# Designing a minibinder against a bacterial DNA topoisomerase

The target is a bacterial ATP-hydrolyzing DNA topoisomerase, possibly a single domain of it.

Target sequence: MGERSSWRTTTHDWSEDLDEEHLVGVRERLGRGASAGGLRHLVLEVLAYADEEAESLGRKGTAAVTHHGDGSITVADDGRGTDTRTDGDGRVVRKPVMATPDVRFRDEASAPRLPDGLPRRGMSTVAALSSRLVHQNHRRDGSWSQTYRRGIPDDDLAAVEPRETTGTSVTFTASLDGPRDLVDTDLDAFPWLTVRRTRDE

Starting binder: MRFSFRTKAEAKEAYDKVADYILARGLRRISVYIQRNKDEGTYDLELWKDGHDYDDDSWLDKDIDVEELEEILR

Predicted starting complex, target first:
């Protein structure tokens, strides 16, 4: 029987937030085929969330896409940082965006398309397909980081040095066939973002 | 917003109903997930609105017909 309650503090267990069946399904469908859209698609997935965040703030944001010499990619925005809450033990609990599906994209046929023509699949798809993903948030009330391996948290949510500016940073390493780089038209596809590209060595 | 269930199967059924509700109405920026509540021995179905903290329910009356959702989950 379902019983509605107001928010109530609970003891948090990261393993209970994980949708393993979803993560396995993503890897089986997309991890071996060209249909995943390459690293380009994964970057577009992250940018779509940054665009929504900037829209919710009612102002144009900035997102920086950096291709690192080790093959990893960082997408960093200037939003508010991923939502958090404090549990009854005083621990910060972050929304499990990396480990659970985005319900809006359950039906591929009806899901919005990204500039590469492929459907949005959500942030957990980026995590599931990445051998390593670092999700870092700078919020006004604190800064936190967590590392994932193929969508599974590798550690607990860790405090990091505060920063005066807010934002979310997703750094990921994935090995996929298909396009690696954004194309010029991708930079203009997000109405609420100025998207900048760099390469670090 | 949170609904508590005694079994994971009940929580998964409720998840599907809430997901269908969200999709049918084109609702945006609402996250739905199941969390094990070890303190109460339940499986909690949680809905979060992006940009709202854990104790901020101000979005509910704007985005969701709460009575309708409660009836769906009964």
């Amino acid at each position: 029987m379902g019983e509605r309650s107001s928010w109530r503090t609970t003891t948090h267990d990261w393993s209970e937030d994980l949708d393993e069946e979803h993560l396995v399904g993503v890897r089986e469908r997309l991890g071996r085929g060209a249909s995943a859209g390459g690293l380009r698609h994964l970057v577009l997935e992250v940018l779509a969330y940054a665009d929504e965040e900037a829209e919710s703030l009612g102002r144009k944001g900035t997102a920086a896409v950096t291709h690192h010499g080790d093959g990893s990619i960082t997408v960093a925005d200037d939003g508010r940082g991923t939502d958090t809450r404090t549990d009854g033990d005083g621990r910060v609990v972050r929304k499990p965006v990396m480990a659970t599906p985005d319900v809006r994209f359950r039906d591929e046929a009806s899901a919005p398309r990204l500039p590469d023509g492929l459907p949005r699949r959500g942030m957990s798809t980026v995590a599931a397909l990445s051998s390593r993903l670092v999700h870092q948030n700078h919020r006004r009330d604190g800064s936190w980081s967590q590392t994932y391996r193929r969508g599974i948290p590798d550690d607990d949510l860790a405090a990091v040095e505060p920063r005066e500016t807010t934002g979310t940073s997703v750094t990921f390493t994935a090995s996929l066939d298909g396009p690696r780089d954004l194309v010029d038209t991708d930079l203009d596809a997000f109405p609420w973002l100025t998207v900048r590209r760099t390469r670090d060595e | 917003m949170r609904f508590s269930f005694r079994t994971k199967a009940e929580a998964k059924e409720a998840y599907d109903k809430v997901a269908d509700y969200i999709l049918a109405r084109g609702l945006r920026r609402i996250s739905v997930y199941i969390q094990r509540n070890k303190d109460e021995g339940t499986y909690d179905l949680e809905l979060w609105k992006d940009g709202h903290d854990y104790d901020d329910d101000s979005w509910l009356d704007k985005d969701i017909d709460v009575e309708e959702l409660e009836e769906i989950l009964r």

All structures and outcomes here are computed, so each verdict reflects a predicted interface score and no measured affinity.

## Round 1

What happens with glycine in place of the binder's loop residue Arg29?

Prediction: The design ties with the starting binder, which remains the incumbent. Arginine lies against target Glu52 and Ser56 and hydrogen-bonds to the Glu52 backbone. Glycine keeps none of this, suggesting that these contacts are dispensable or offset elsewhere.

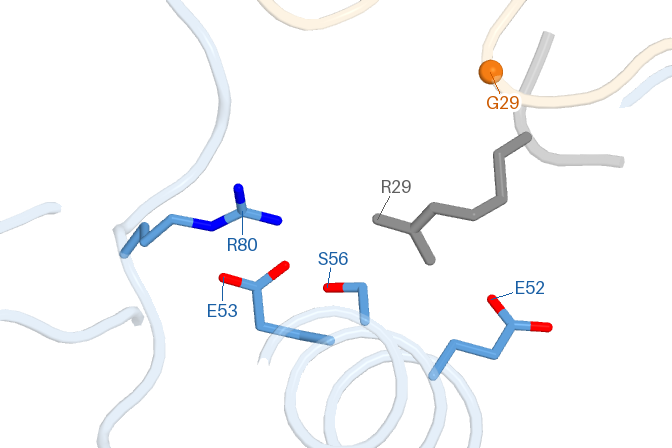
Glycine in place of Arg29 near target Glu52 and Ser56, with the old side chain gray, the new residue orange and the target blue. Throughout, dashed lines are the polar contacts of just the one model drawn; the text follows the consensus of the predictions, so the two can differ.

## Round 2

How does tryptophan fare in place of Tyr15, in the binder's first helix?

Prediction: It is superior by the score and becomes the incumbent. Tyrosine touches only target Val103, whereas tryptophan also reaches Pro101 and Arg106. Its larger ring probably covers more of this loop's nonpolar surface.

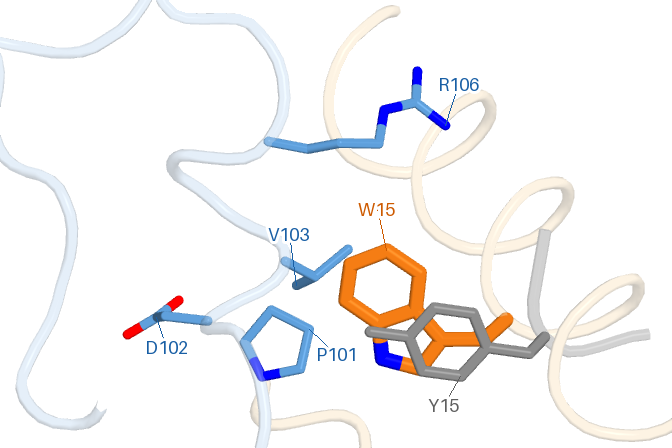
Tryptophan in place of Tyr15, with target Pro101, Val103 and Arg106.

## Round 3

What about glutamate in place of Asp20, on the same helix?

Prediction: The substitution is inferior by the score and is dropped. Aspartate forms a salt bridge with target Arg106, which glutamate only grazes. The charge is unchanged, so the extra methylene probably misplaces the carboxylate.

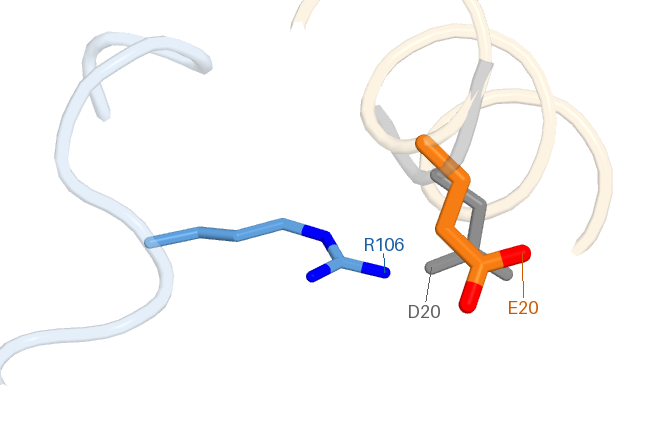
Glutamate in place of Asp20, with target Arg106.

## Round 4

What follows from histidine in place of Arg6, valine in place of Lys38 and alanine in place of Glu40, all in binder loops?

Prediction: The score is about level, and the incumbent stays. Valine retains contact with target Thr11 but loses lysine's salt bridge to Asp13, apparently at little net cost. Positions 6 and 40 have almost no target contact either way.

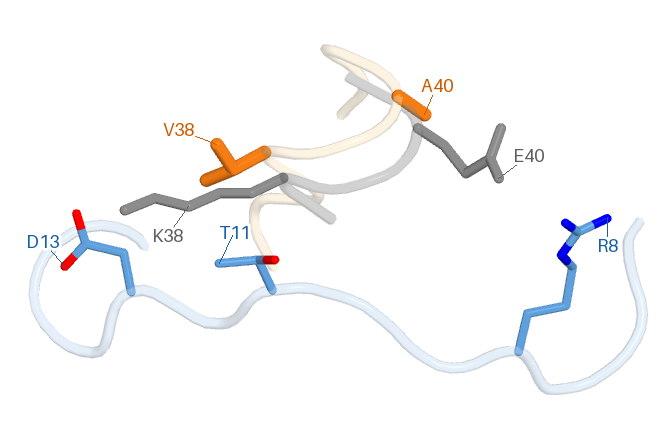
Valine in place of Lys38 and alanine in place of Glu40, with target Arg8, Thr11 and Asp13.

## Round 5

How does lysine compare in place of the binder's loop residue Arg28?

Prediction: The two are comparable, so arginine stays. Its salt bridge to target Glu55 disappears and lysine finds no steady partner, implying that this pairing contributes little.

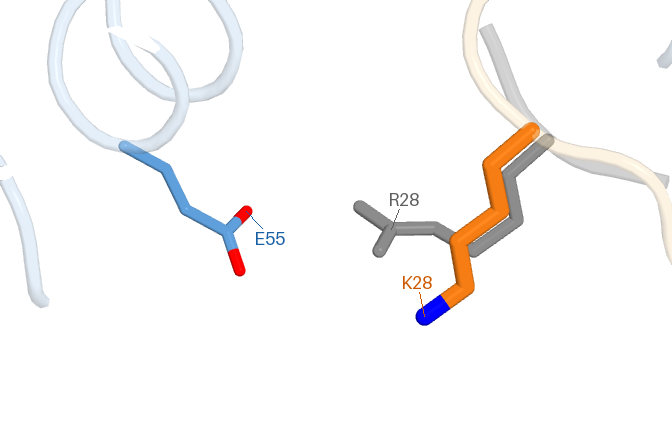
Lysine in place of Arg28, with target Glu55.

## Round 6

Now consider tyrosine in place of Trp15, threonine in place of Arg28 and arginine in place of Gln35, on the binder's second strand. What results?

Prediction: The combination is far inferior by the score and is discarded. Tyrosine gives up target Pro101 and Arg106, while Thr28 trades the Glu55 salt bridge for a backbone hydrogen bond to Arg104. Arg35 pairs with target Asp17 but brings positive charge near Arg85, glutamine's former hydrogen-bond partner. Round 2 suggests that losing tryptophan explains some of the decline.

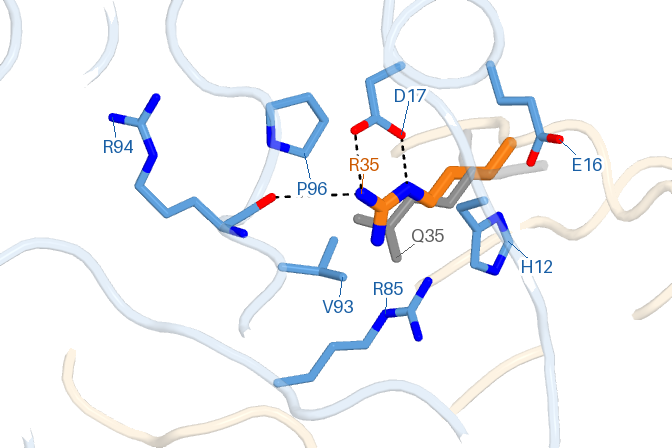
Arginine in place of Gln35, with target Asp17, Arg85 and Arg94.

## Round 7

What comes of glutamate in place of Arg2 on the binder's first strand, methionine in place of Gln35, and glutamate in place of loop residue Asp50?

Prediction: This design is superior by the score, and all three substitutions carry forward. Position 2 loses its target contacts, including a possibly repulsive approach to Arg8. Methionine gives up target His12 and Arg85, keeps Asp17 and gains Pro96, a suitable nonpolar partner. Glu50 only brushes target Lys95, with which aspartate forms a salt bridge. No single substitution can be credited.

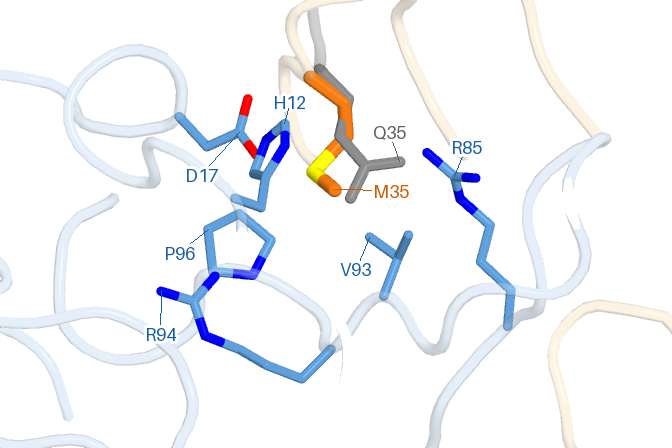
Methionine in place of Gln35, with target Asp17, Arg85 and Pro96.

## Round 8

What does tyrosine do in place of the binder's Arg29?

Prediction: The score hardly moves, and the incumbent holds. Arginine here touches only target Ser56. Tyrosine adds Glu52 and a hydrogen bond to Glu55, so extra contacts need not bring a predicted gain.

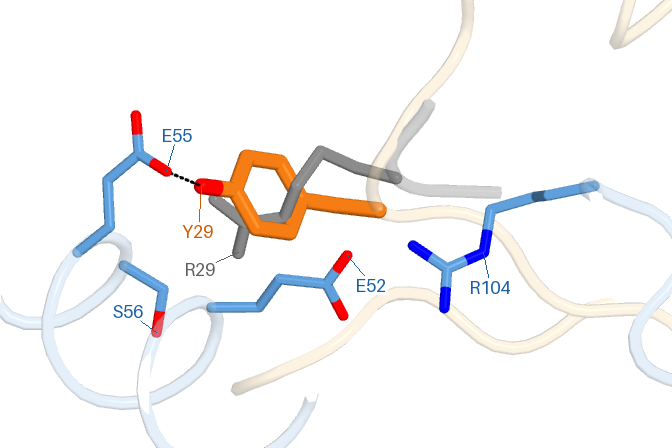
Tyrosine in place of Arg29, with target Glu52, Glu55 and Ser56.

## Round 9

Suppose the binder has glutamine in place of Trp15, tyrosine in place of Asp16 and aspartate in place of loop residue Gly51. How does it rank?

Prediction: By the score it is far inferior, and it is set aside. Glutamine keeps only target Val103. Tyr16 rests against target Arg106 without aspartate's salt bridge or backbone hydrogen bond, and Asp51 loses glycine's backbone bonds to target Arg80 and Asp83. Any of these losses could contribute.

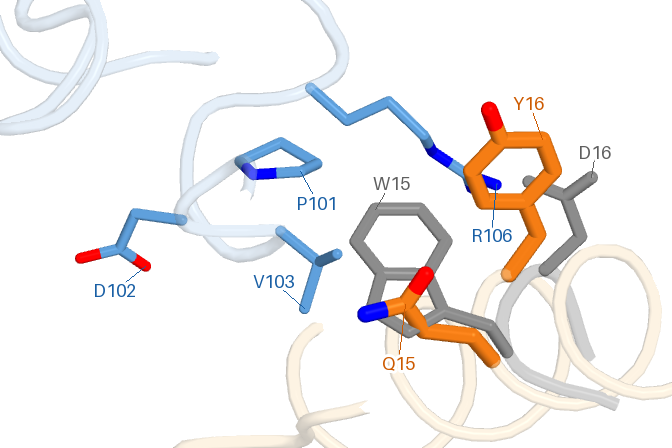
Glutamine in place of Trp15 and tyrosine in place of Asp16, with target Pro101, Val103 and Arg106.

## Round 10

What is the effect of glutamate alone in place of the binder's Gly51?

Prediction: It is inferior by the score, so glycine remains. Glutamate gains a salt bridge to target Arg139 and keeps the backbone bond to Asp83, but loses the one to Arg80 and puts negative charge beside Asp83. Repulsion, or the loss of glycine's backbone freedom, may outweigh the new pairing.

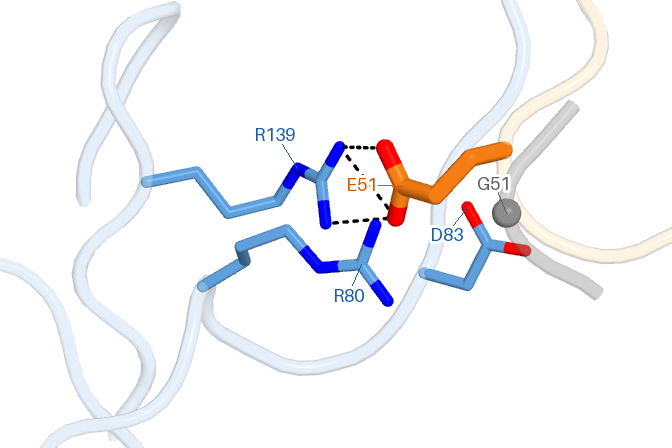
Glutamate in place of Gly51, with target Arg80, Asp83 and Arg139 and the old binder overlaid on the new pose.

## Round 11

Take asparagine in place of Tyr33 on the binder's second strand, with threonine in place of Lys38 and serine in place of Tyr54 in its loops. What happens?

Prediction: The result is far inferior by the score and is not kept. Asn33 hydrogen-bonds to target Thr100 and retains Pro96 but loses Lys95. Thr38 shifts from target Glu16 to Thr11 and Asp13. Ser54 still touches target Arg85 but loses a backbone bond to Thr84. Removing two broad aromatic rings is a plausible cause, though neither is tested alone.

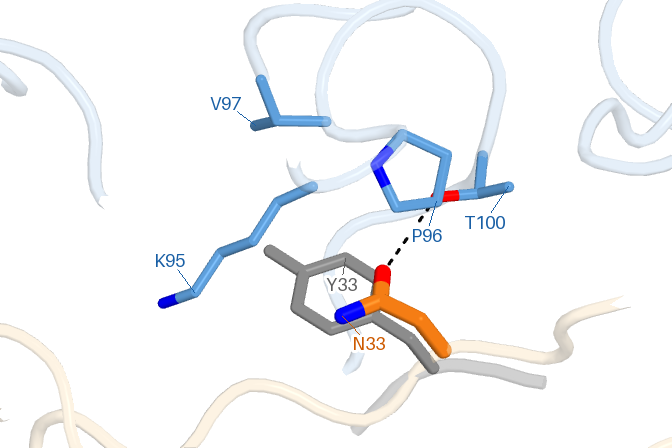
Asparagine in place of Tyr33, with target Lys95, Pro96 and Thr100.

## Round 12

Where does the binder stand with valine in place of first-helix Ile22, tryptophan in place of Arg29 and arginine in place of Lys38?

Prediction: Superior by the score, it becomes the incumbent. Valine loosens contact with target Val103, while tryptophan extends from Ser56 across Glu52 and Glu55. Arg38 forms salt bridges with target Asp13 and Glu16, where lysine merely touches Glu16. Broader packing and charge pairing may both help, but their shares are unknown.

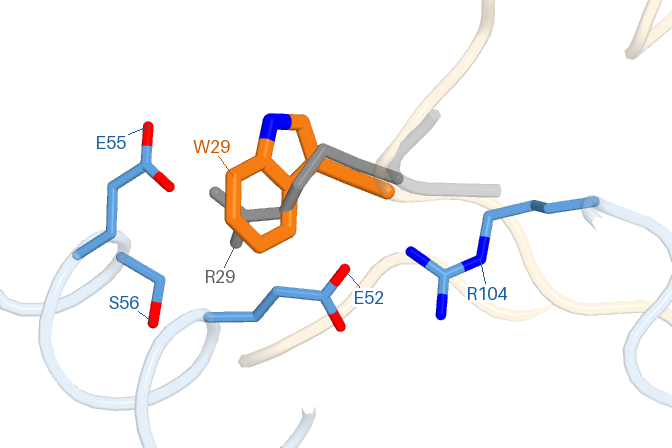
Tryptophan in place of Arg29, with target Glu52, Glu55 and Ser56.

## Round 13

What about tyrosine in place of the binder's first-helix Lys8, with arginine in place of Trp29 and glutamate in place of Asp61 in its loops?

Prediction: The score marks this design far inferior, and the incumbent stays. Tyr8 swaps a hydrogen bond to the backbone of target Leu18 for contacts with Asp19 and Glu21. Arg29 only skims target Ser56, and position 61 stays clear of the target. The pose shifts, and binder Lys12 and Arg36 lose salt bridges, so the cause is hard to localize.

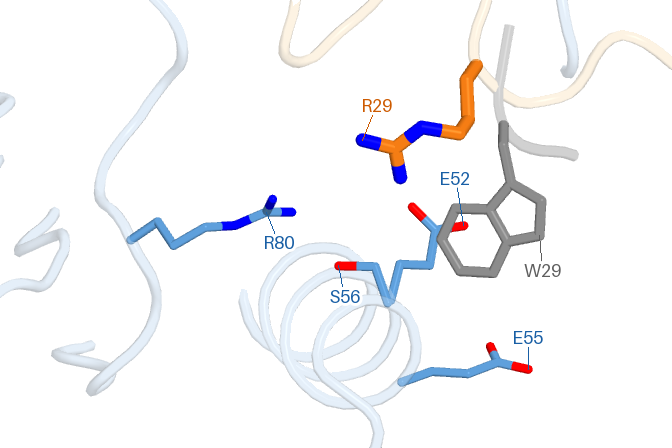
Arginine in place of Trp29, with target Glu52, Glu55 and Ser56.

## Round 14

How does glutamate in place of Asp20 fare in the current binder?

Prediction: Again it is inferior by the score and is dropped. The salt bridge to target Arg106 fades as in round 3, supporting the inference that side-chain length matters here.

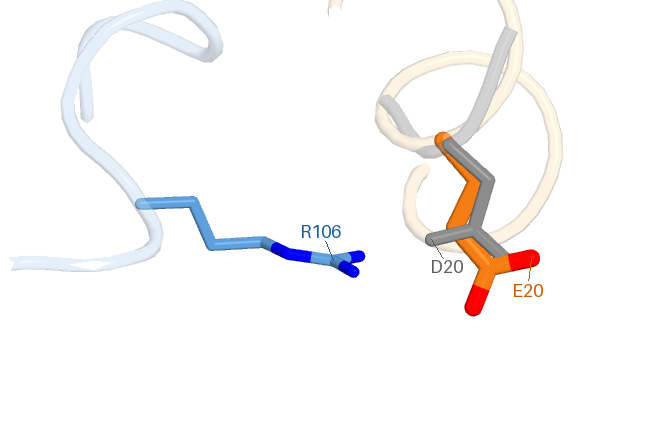
Glutamate in place of Asp20, with target Arg106.

## Round 15

What changes with isoleucine in place of Val66, in the binder's second helix?

Prediction: The score is essentially unchanged, and valine stays. Neither side chain steadily touches the target, which probably explains the tie.

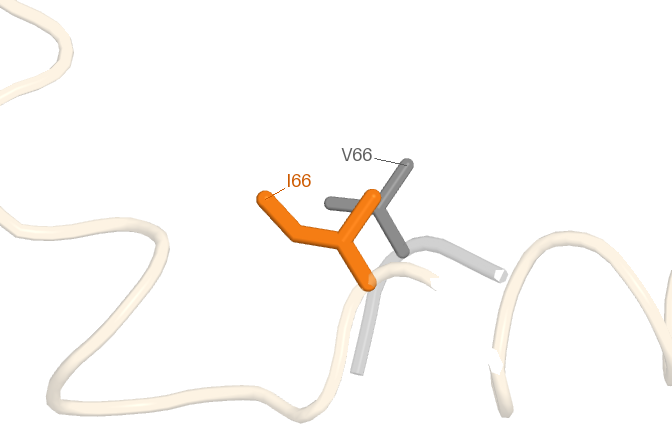
Isoleucine in place of Val66, with no target residue close enough to draw.

## Round 16

What follows from threonine in place of the binder's Glu50?

Prediction: The designs are on a par, so the incumbent remains. Glutamate here forms a salt bridge with target Lys95 but sits near the like charges of Glu53 and Asp83. Threonine removes both attraction and repulsion, which may cancel.

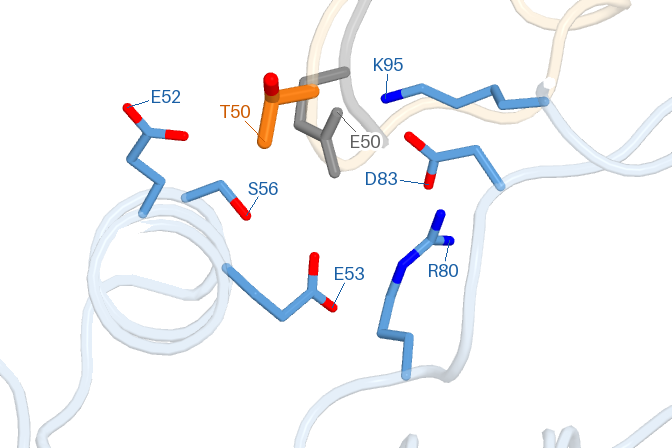
Threonine in place of Glu50, with target Glu53, Asp83 and Lys95.

## What the predictions favor

The best design comes from round 12 and also carries the substitutions of rounds 2 and 7. It is far superior to the start by the score, with a confidently predicted interface.

Final binder: MEFSFRTKAEAKEAWDKVADYVLARGLRWISVYIMRNRDEGTYDLELWKEGHDYDDDSWLDKDIDVEELEEILR

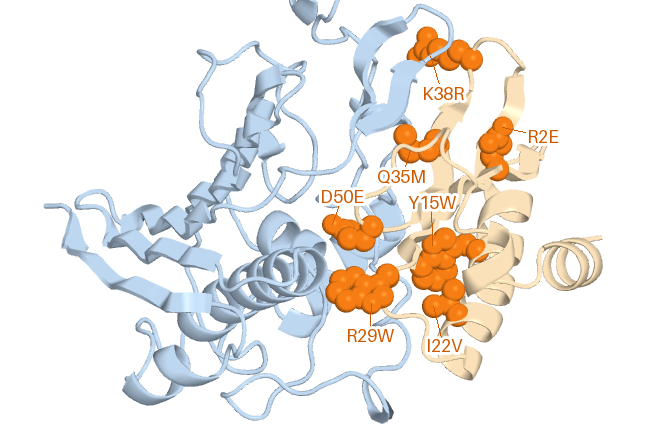
The final complex, with the target pale blue, the binder pale orange and side chains that differ from the start as orange spheres.

The predictions most clearly favor a large aromatic at binder position 15, covering target Pro101, Val103 and Arg106, and a short acid at 20, paired with Arg106. Binder Asp16 also holds that arginine. Glycine is preferred at 51, where the backbone meets target Asp83.

Other features have support only from combined substitutions or modelled contacts. Binder Tyr33 and Met35 lie against target Pro96, Trp48 and Tyr54 against Arg85, and Trp29 along the helix bearing Glu52 and Ser56. The binder's positive Lys12, Arg36 and Arg38 meet the acidic target stretch from Asp13 to Glu21, while its Glu46 pairs with target Arg85.

Binder positions 28, 50 and 66 tolerate the single substitutions tried. The predictions argue against glutamate at 20 or 51, a smaller side chain at 15 and, less certainly, removing the aromatic rings at 33 and 54.